# Nanobody mutations against a Lactobacillus MerR family regulator

The target is a MerR family transcriptional regulator from Lactobacillus.

Target sequence: MPTKKLLSISEFAKIAQTTRRTLIFYDQKDIFKPAKIAKNGYRYYSYGQLYQIGFILGLRDLGLSVEEIKDYLSDDSSDALNKKLIP

Starting nanobody, numbered sequentially along the chain: EVQLVESGGGLVQPGGSLRLSCAASGRTFDVVHMGWYRQAPGKGRELVAGIDTSGKPLGYADSVKGRFTISRDNAKNTLYLQMNSLRPEDTAVYYCAFIVLYFSGGGIRRYLYWGQGTLVTVSS

This is the structural model for those sequences.
């Protein structure tokens, strides 16, 4: 499905099986950023980000810390994650 | 719908080596992460090492760094843990775990599957 529409944080949290609080925290920690932040400060996400958030939440389920996830995402193997995001 | 069976545990002397295997069956094509955990007597489970779908290792516990190596063989749906320079404190039941992602209904879901465990005893 092409992901031309942006989702509010509440809509995205629902389809990603997570919470608004988690998404805000991940934005603040620079491990998962919204696709757009509107002038009023509201966060918007895209359908194309679903694999990425699922992948990151899975790393948390394994027991990785936020810092370990940041380290993982900052090196060349993050290309594998990006390649998996193409629907 | 994913079933995991660990093997390769046993009794070994300090300084020895063991290779653990975790065979996966069922719907394994959506697996994104795998991990080895251990549970010593009277303690909770701790992550020993993880590995992602591309085969990149992640999450080695500090106590095993440089001694343990996680790897996977996607053709055989098998996860491995090579344990070298074993110490008495490595004694535990070792479990594998798989994380599976499903895209369904316009969203994404995660499931965590556990094996039954294999005992490793390191004793002189």
């Amino acid at each position: 499905m092409p992901t031309k529409k942006l989702l509010s944080i509440s809509e995205f949290a629902k389809i990603a099986q997570t919470t608004r609080r988690t998404l805000i925290f991940y934005d603040q920690k620079d491990i998962f950023k919204p696709a757009k932040i509107a002038k009023n400060g509201y966060r918007y996400y895209s359908y194309g980000q679903l694999y990425q958030i699922g992948f990151i939440l899975g790393l948390r389920d394994l027991g990785l810390s936020v810092e370990e996830i940041k380290d993982y995402l900052s090196d060349d193997s993050s290309d594998a994650l990006n390649k998996k995001l193409i629907p | 719908e994913v079933q995991l069976v660990e093997s390769g545990g046993g009794l070994v002397q300090p300084g020895g080596s063991l290779r653990l295997s975790c065979a996966a069956s069922g719907r394994t094509f959506d697996v994104v992460h795998m991990g080895w955990y251990r549970q010593a007597p009277g303690k909770g489970r701790e992550l020993v090492a993880g590995i992602d779908t591309s085969g990149k290792p992640l999450g080695y516990a500090d106590s095993v760094k440089g001694r343990f190596t996680i790897s996977r063989d996607n053709a055989k749906n098998t996860l491995y843990l090579q344990m070298n320079s074993l110490r008495p404190e490595d004694t535990a039941v070792y479990y594998c775990a798989f994380i599976v992602l499903y895209f369904s209904g316009g969203g994404i879901r995660r499931y965590l599957y556990w094996g039954q465990g294999t005992l490793v005893t390191v004793s002189s």

All structures and binding outcomes here are computational predictions, not experimental measurements.

## I99F

I99F, in the nanobody's CDR3, leaves predicted binding unchanged. Isoleucine rests against target G58 and L62, and phenylalanine extends that contact to F55 and L59. The site evidently accommodates a larger nonpolar group without rewarding it. The starting sequence remains the working design.

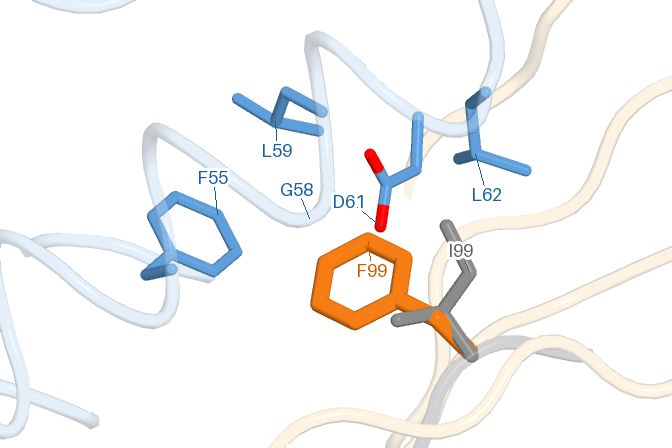
I99F near target F55, G58, L59 and L62, with the old side chain gray, the new one orange and target residues blue. Only one of the repeated predictions is pictured each time, with dashes for its possible hydrogen bonds; a bond that most other predictions lack is treated as absent in the text.

## G106V/R109P

With the CDR3 pair G106V/R109P, predicted affinity decreases sharply. Originally, G106 grazes target I15, Y47 and L50, and R109 lies against target Q17. The variant cannot be placed reliably, so its contacts are unknown. Both mutations restrict the backbone, and either might distort the loop. Neither is kept.

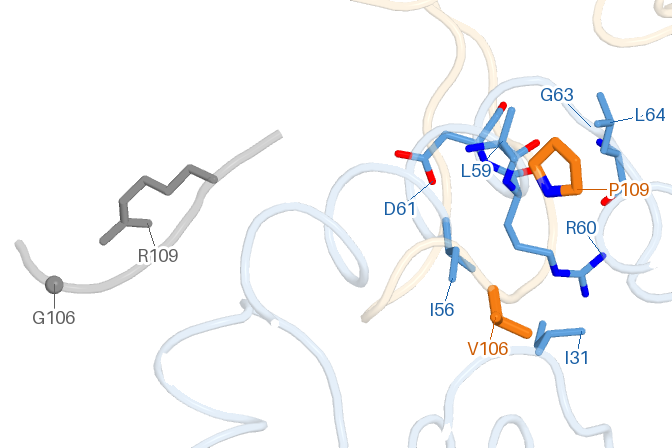
G106V/R109P overlaid on the earlier pose, with target residues including L59, R60 and D61.

## I99H/L101K

I99H/L101K, also in CDR3, greatly underperforms in silico and yields no trustworthy binding geometry. It replaces I99, which covers target G58 and L62, and L101, which covers target Y51 and G54. Polar or charged groups would probably pay to shed water on this largely nonpolar surface, though the blame cannot be divided between them. The pair is discarded.

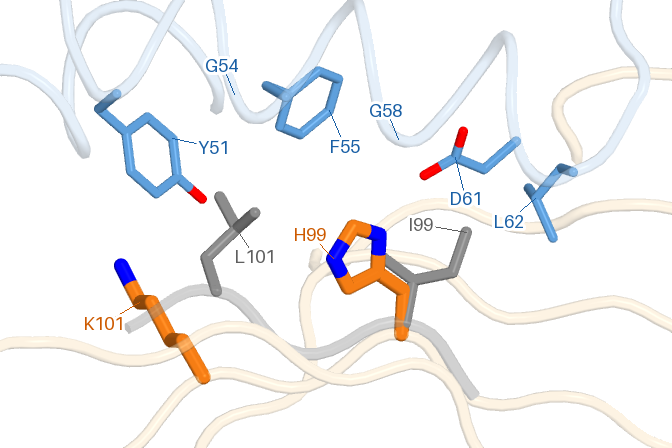
I99H/L101K overlaid on the earlier pose, near target Y51, G54, G58 and L62.

## H33A

Predicted binding is improved by H33A in CDR1. Histidine hydrogen-bonds to the backbone of target F55 and contacts F55, G58, L59 and L62, whereas alanine only brushes the two leucines. Elsewhere, nanobody I108 trades target A16 for G54, and R110 fits more closely against target D61. Perhaps the bulky, polar ring costs more to bury than its hydrogen bond repays. H33A enters the working design.

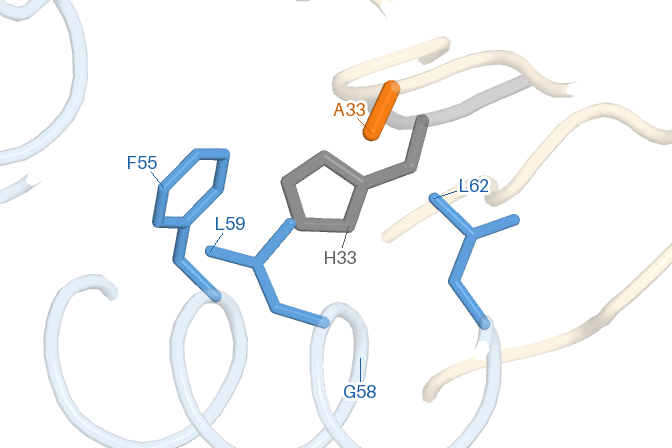
H33A facing target F55, G58, L59 and L62.

## R110K

R110K in CDR3 is predicted to destabilize the complex. Lysine retains the salt bridge to target D61 and the contact with L57, and also touches G58, while nanobody I108 shifts from target G54 back to A16. Charge alone therefore seems insufficient: arginine's flat guanidinium group may pair better with the carboxylate. R110 stays.

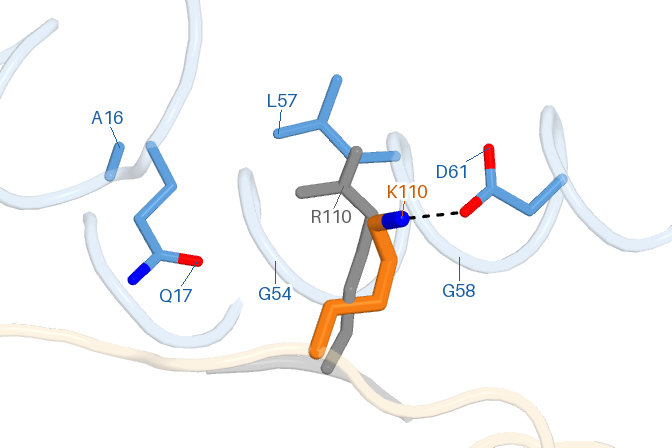
R110K beside target L57, G58 and D61.

## G35N

Predicted affinity decreases with G35N in CDR1. Glycine makes no consistent target contact, while asparagine meets target L62. CDR2 also gains interactions, including hydrogen bonds to target Y72 and D79. These do not compensate, possibly because the new side chain crowds the space around target L62. Glycine is retained.

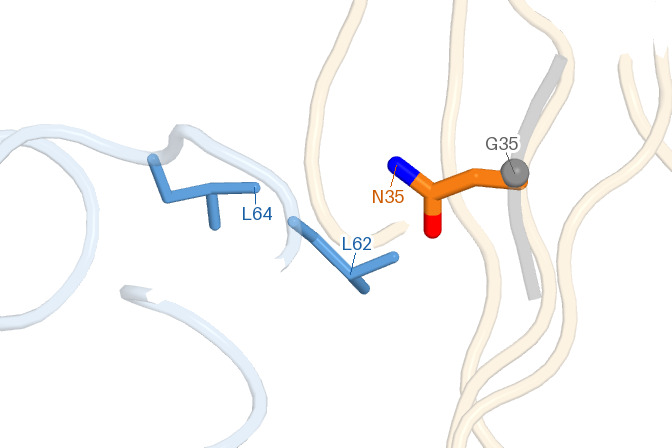
G35N near target L62 and L64.

## I108Y

The CDR3 variant I108Y underperforms in silico. Isoleucine forms a backbone-to-backbone hydrogen bond with target I15 and contacts L50, Y51 and G54. Tyrosine keeps L50 and G54 and adds A16, but loses Y51 and hydrogen-bonds through its backbone to Q17 instead of I15. The large ring may push the loop out of its preferred alignment. The mutation is dropped.

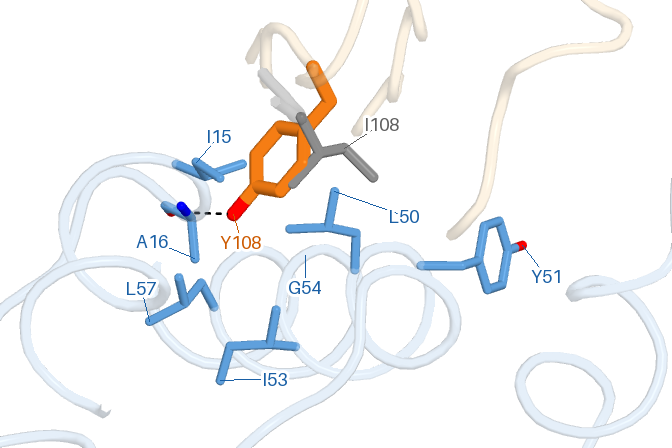
I108Y among target I15, A16, L50, Y51 and G54.

## D52K/R109Y

For D52K/R109Y, predicted binding is reduced. In CDR2, lysine preserves aspartate's hydrogen bond and contact with target Y72 and additionally reaches F55. In CDR3, tyrosine lies against target Q17 as arginine does. These contacts do not explain the loss, and neither mutation can be singled out. The working design takes neither.

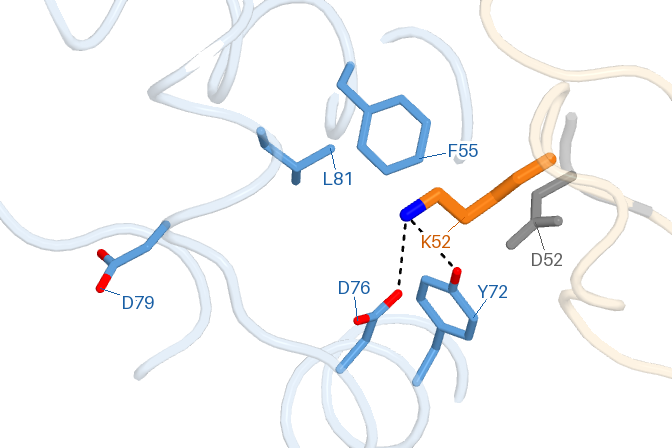
D52K, from the D52K/R109Y variant, near target F55, Y72 and D79.

## S54G

S54G in CDR2 leaves predicted affinity about the same. Neither serine nor glycine engages the target consistently, so the hydroxyl appears to contribute little. Serine remains in place.

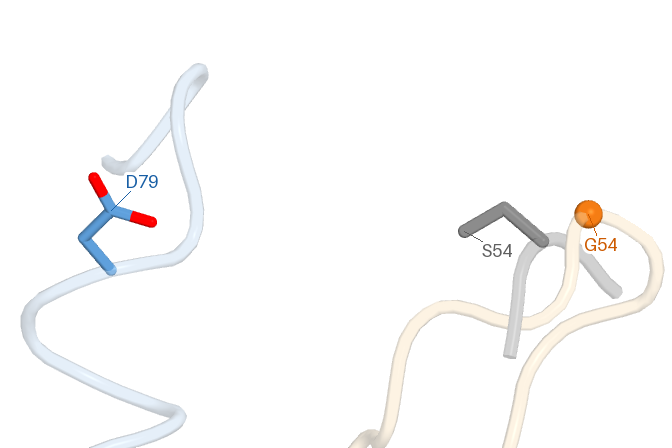
S54G near target D79.

## G107L/I108L

G107L/I108L, in CDR3, outperforms the working design in silico. G107 only skims target I15 and L50, but leucine settles against K14, I15 and Q17. L108 preserves the backbone hydrogen bond to target I15 while giving up isoleucine's close contacts with L50, Y51 and G54. Nanobody L101 also loses target F55, and R109 loses Q17.

The new surface buried by L107 plausibly outweighs these losses, but neither mutation is tested alone. Both are carried forward.

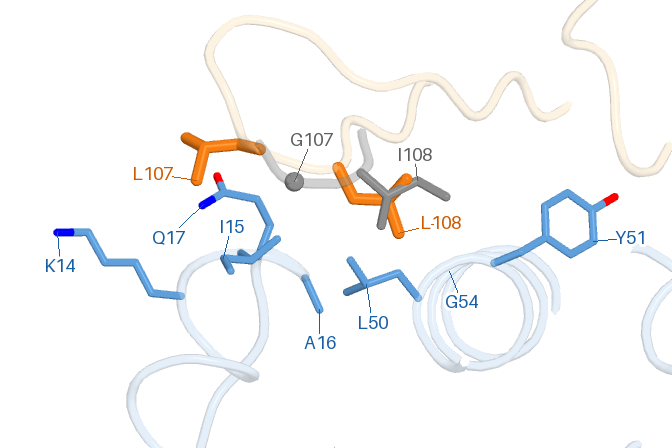
G107L/I108L beside target K14, I15, Q17 and L50.

## L101S

Predicted affinity decreases when CDR3 carries L101S. Leucine covers target Y51 and G54, whereas serine scarcely reaches G54. A hydrogen bond from nanobody T53 to target D79 also disappears. Glycine leaves an open patch on a helix, and a small polar residue probably cannot fill it as leucine does. L101 is kept.

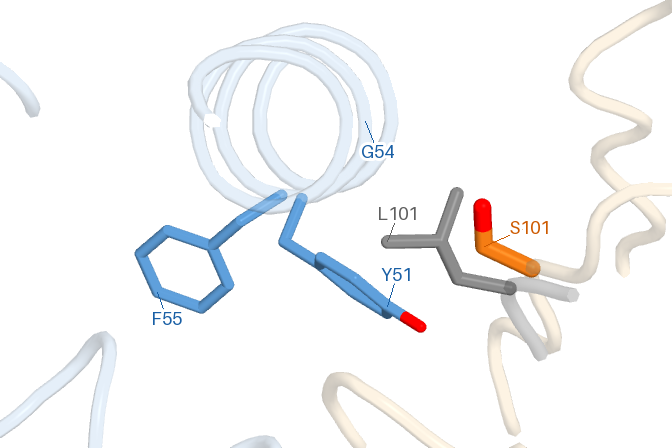
L101S opposite target Y51, G54 and F55.

## S54Y

With S54Y in CDR2, predicted binding is unchanged. Serine now touches target D79, while tyrosine reaches A80 and K84 instead, and nanobody T53 loses its hydrogen bond to D79. These peripheral interactions appear interchangeable. The working design keeps serine.

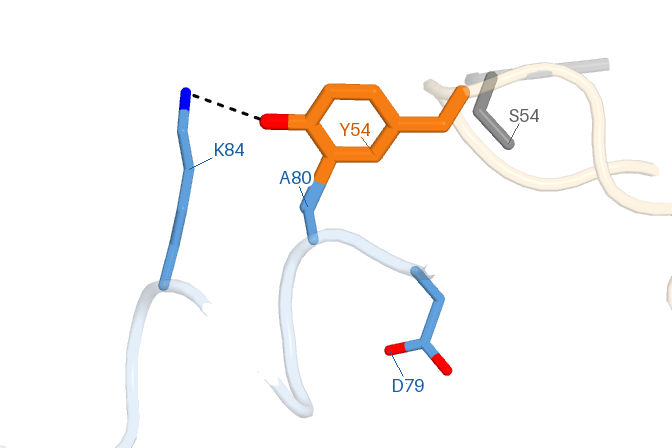
S54Y near target D79, A80 and K84.

## S54G with L107 and L108 present

On this newer background, S54G again has no appreciable effect on predicted affinity. A hydrogen bond from the glycine backbone to target D79 replaces serine's contact with that residue. Position 54 thus seems indifferent to side-chain size, and the mutation is not adopted.

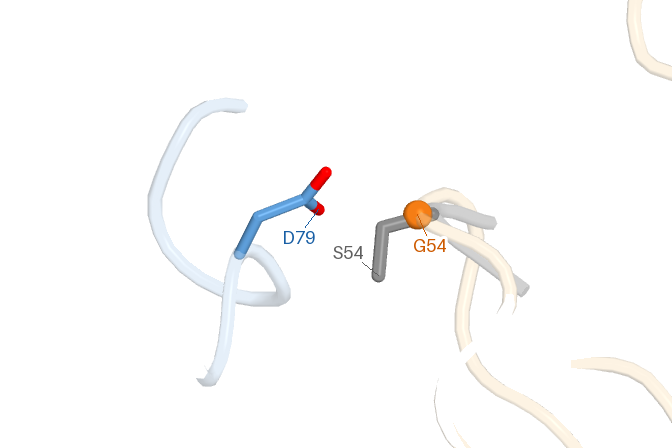
S54G beside target D79 in the newer background.

## P57T

P57T in CDR2 performs on a par with the working design in silico. Proline and threonine both make only glancing contact with target Y72, and the loop apparently does not depend on proline's rigidity. P57 stays.

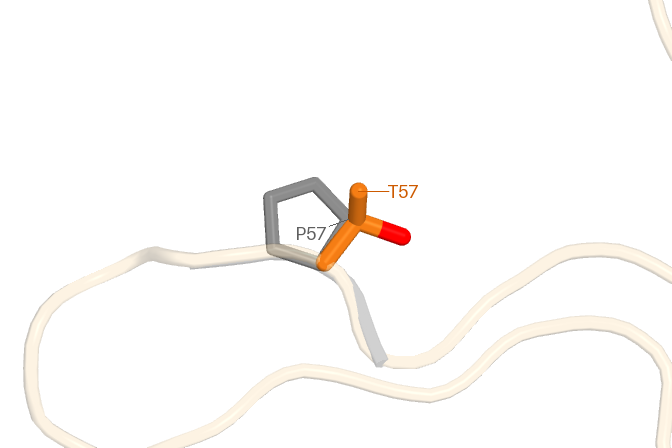
P57T, with no target residue close enough to be drawn.

## V32I

V32I in CDR1 is predicted to stabilize the complex. Valine and isoleucine contact the same target residues, Y51 and F55. Isoleucine keeps the branched shape and adds one carbon, which probably fills the space against these aromatic rings more snugly. V32I joins the working design.

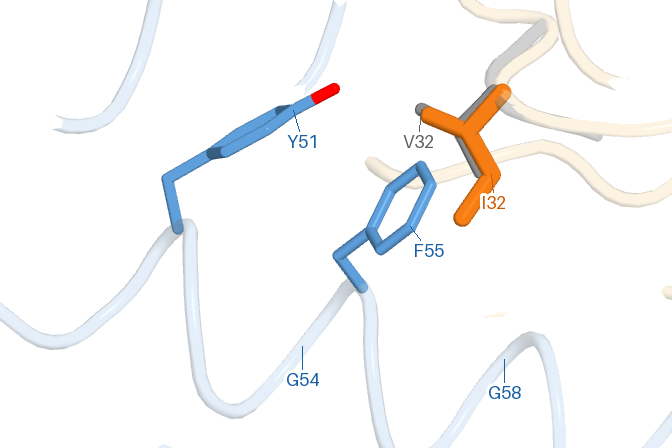
V32I against target Y51 and F55.

## G35M

Predicted binding is reduced by G35M in CDR1. Glycine sits at the edge of contact with target L62, and methionine meets it directly. Nanobody L112 also gains L62, L108 gains target A16, and S54 hydrogen-bonds to target D79. Since polar asparagine and nonpolar methionine both underperform here, limited room is a likelier cause than polarity. G35 is retained.

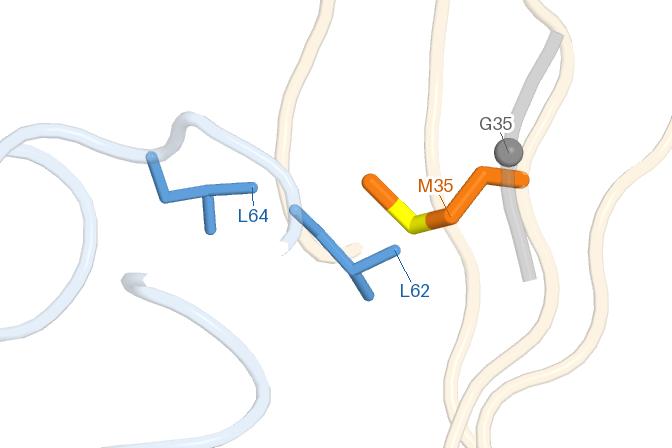
G35M near target L62 and L64.

## The resulting design

The best design overall combines V32I/H33A/G107L/I108L. Its predicted binding is greatly improved over the starting nanobody, and its interface is modelled with confidence.

Final sequence: EVQLVESGGGLVQPGGSLRLSCAASGRTFDVIAMGWYRQAPGKGRELVAGIDTSGKPLGYADSVKGRFTISRDNAKNTLYLQMNSLRPEDTAVYYCAFIVLYFSGGLLRRYLYWGQGTLVTVSS

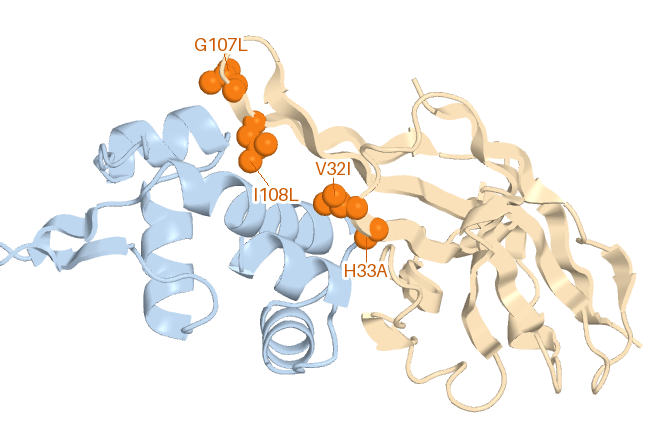
The final complex, with the target pale blue, the nanobody pale orange and the mutated side chains as orange spheres.

## What the predictions favor against this target

The predictions favor nonpolar coverage of the target's helical surface from L50 to L62. Nanobody I32 meets target Y51 and F55, L101 covers Y51 and G54, and I99 covers G58 and L62, where phenylalanine serves equally well. Nanobody F103 lies against target I15 and L50. Beside it, leucines at 107 and 108 are favored as a pair, engaging target K14, I15, Q17 and L50 and preserving the backbone hydrogen bond to I15.

Polar anchors flank this core. Arginine is preferred over lysine at nanobody position 110 for the salt bridge to target D61. Nanobody Y37 hydrogen-bonds to the backbone of target L62, D52 hydrogen-bonds to target Y72, and K56 pairs with target D75, while nanobody L58 adds nonpolar contact with target L59, L64 and Y72. None of these last four positions is varied alone, so their individual value is uncertain.

Small residues are favored at nanobody positions 33 and 35, alanine and glycine respectively, while 54 and 57 tolerate the changes tried. The predictions argue against serine at 101, tyrosine at 108, and the combinations I99H/L101K, G106V/R109P and D52K/R109Y. Additional contacts alone do not ensure higher predicted affinity: each side chain has to suit the space and chemistry it meets.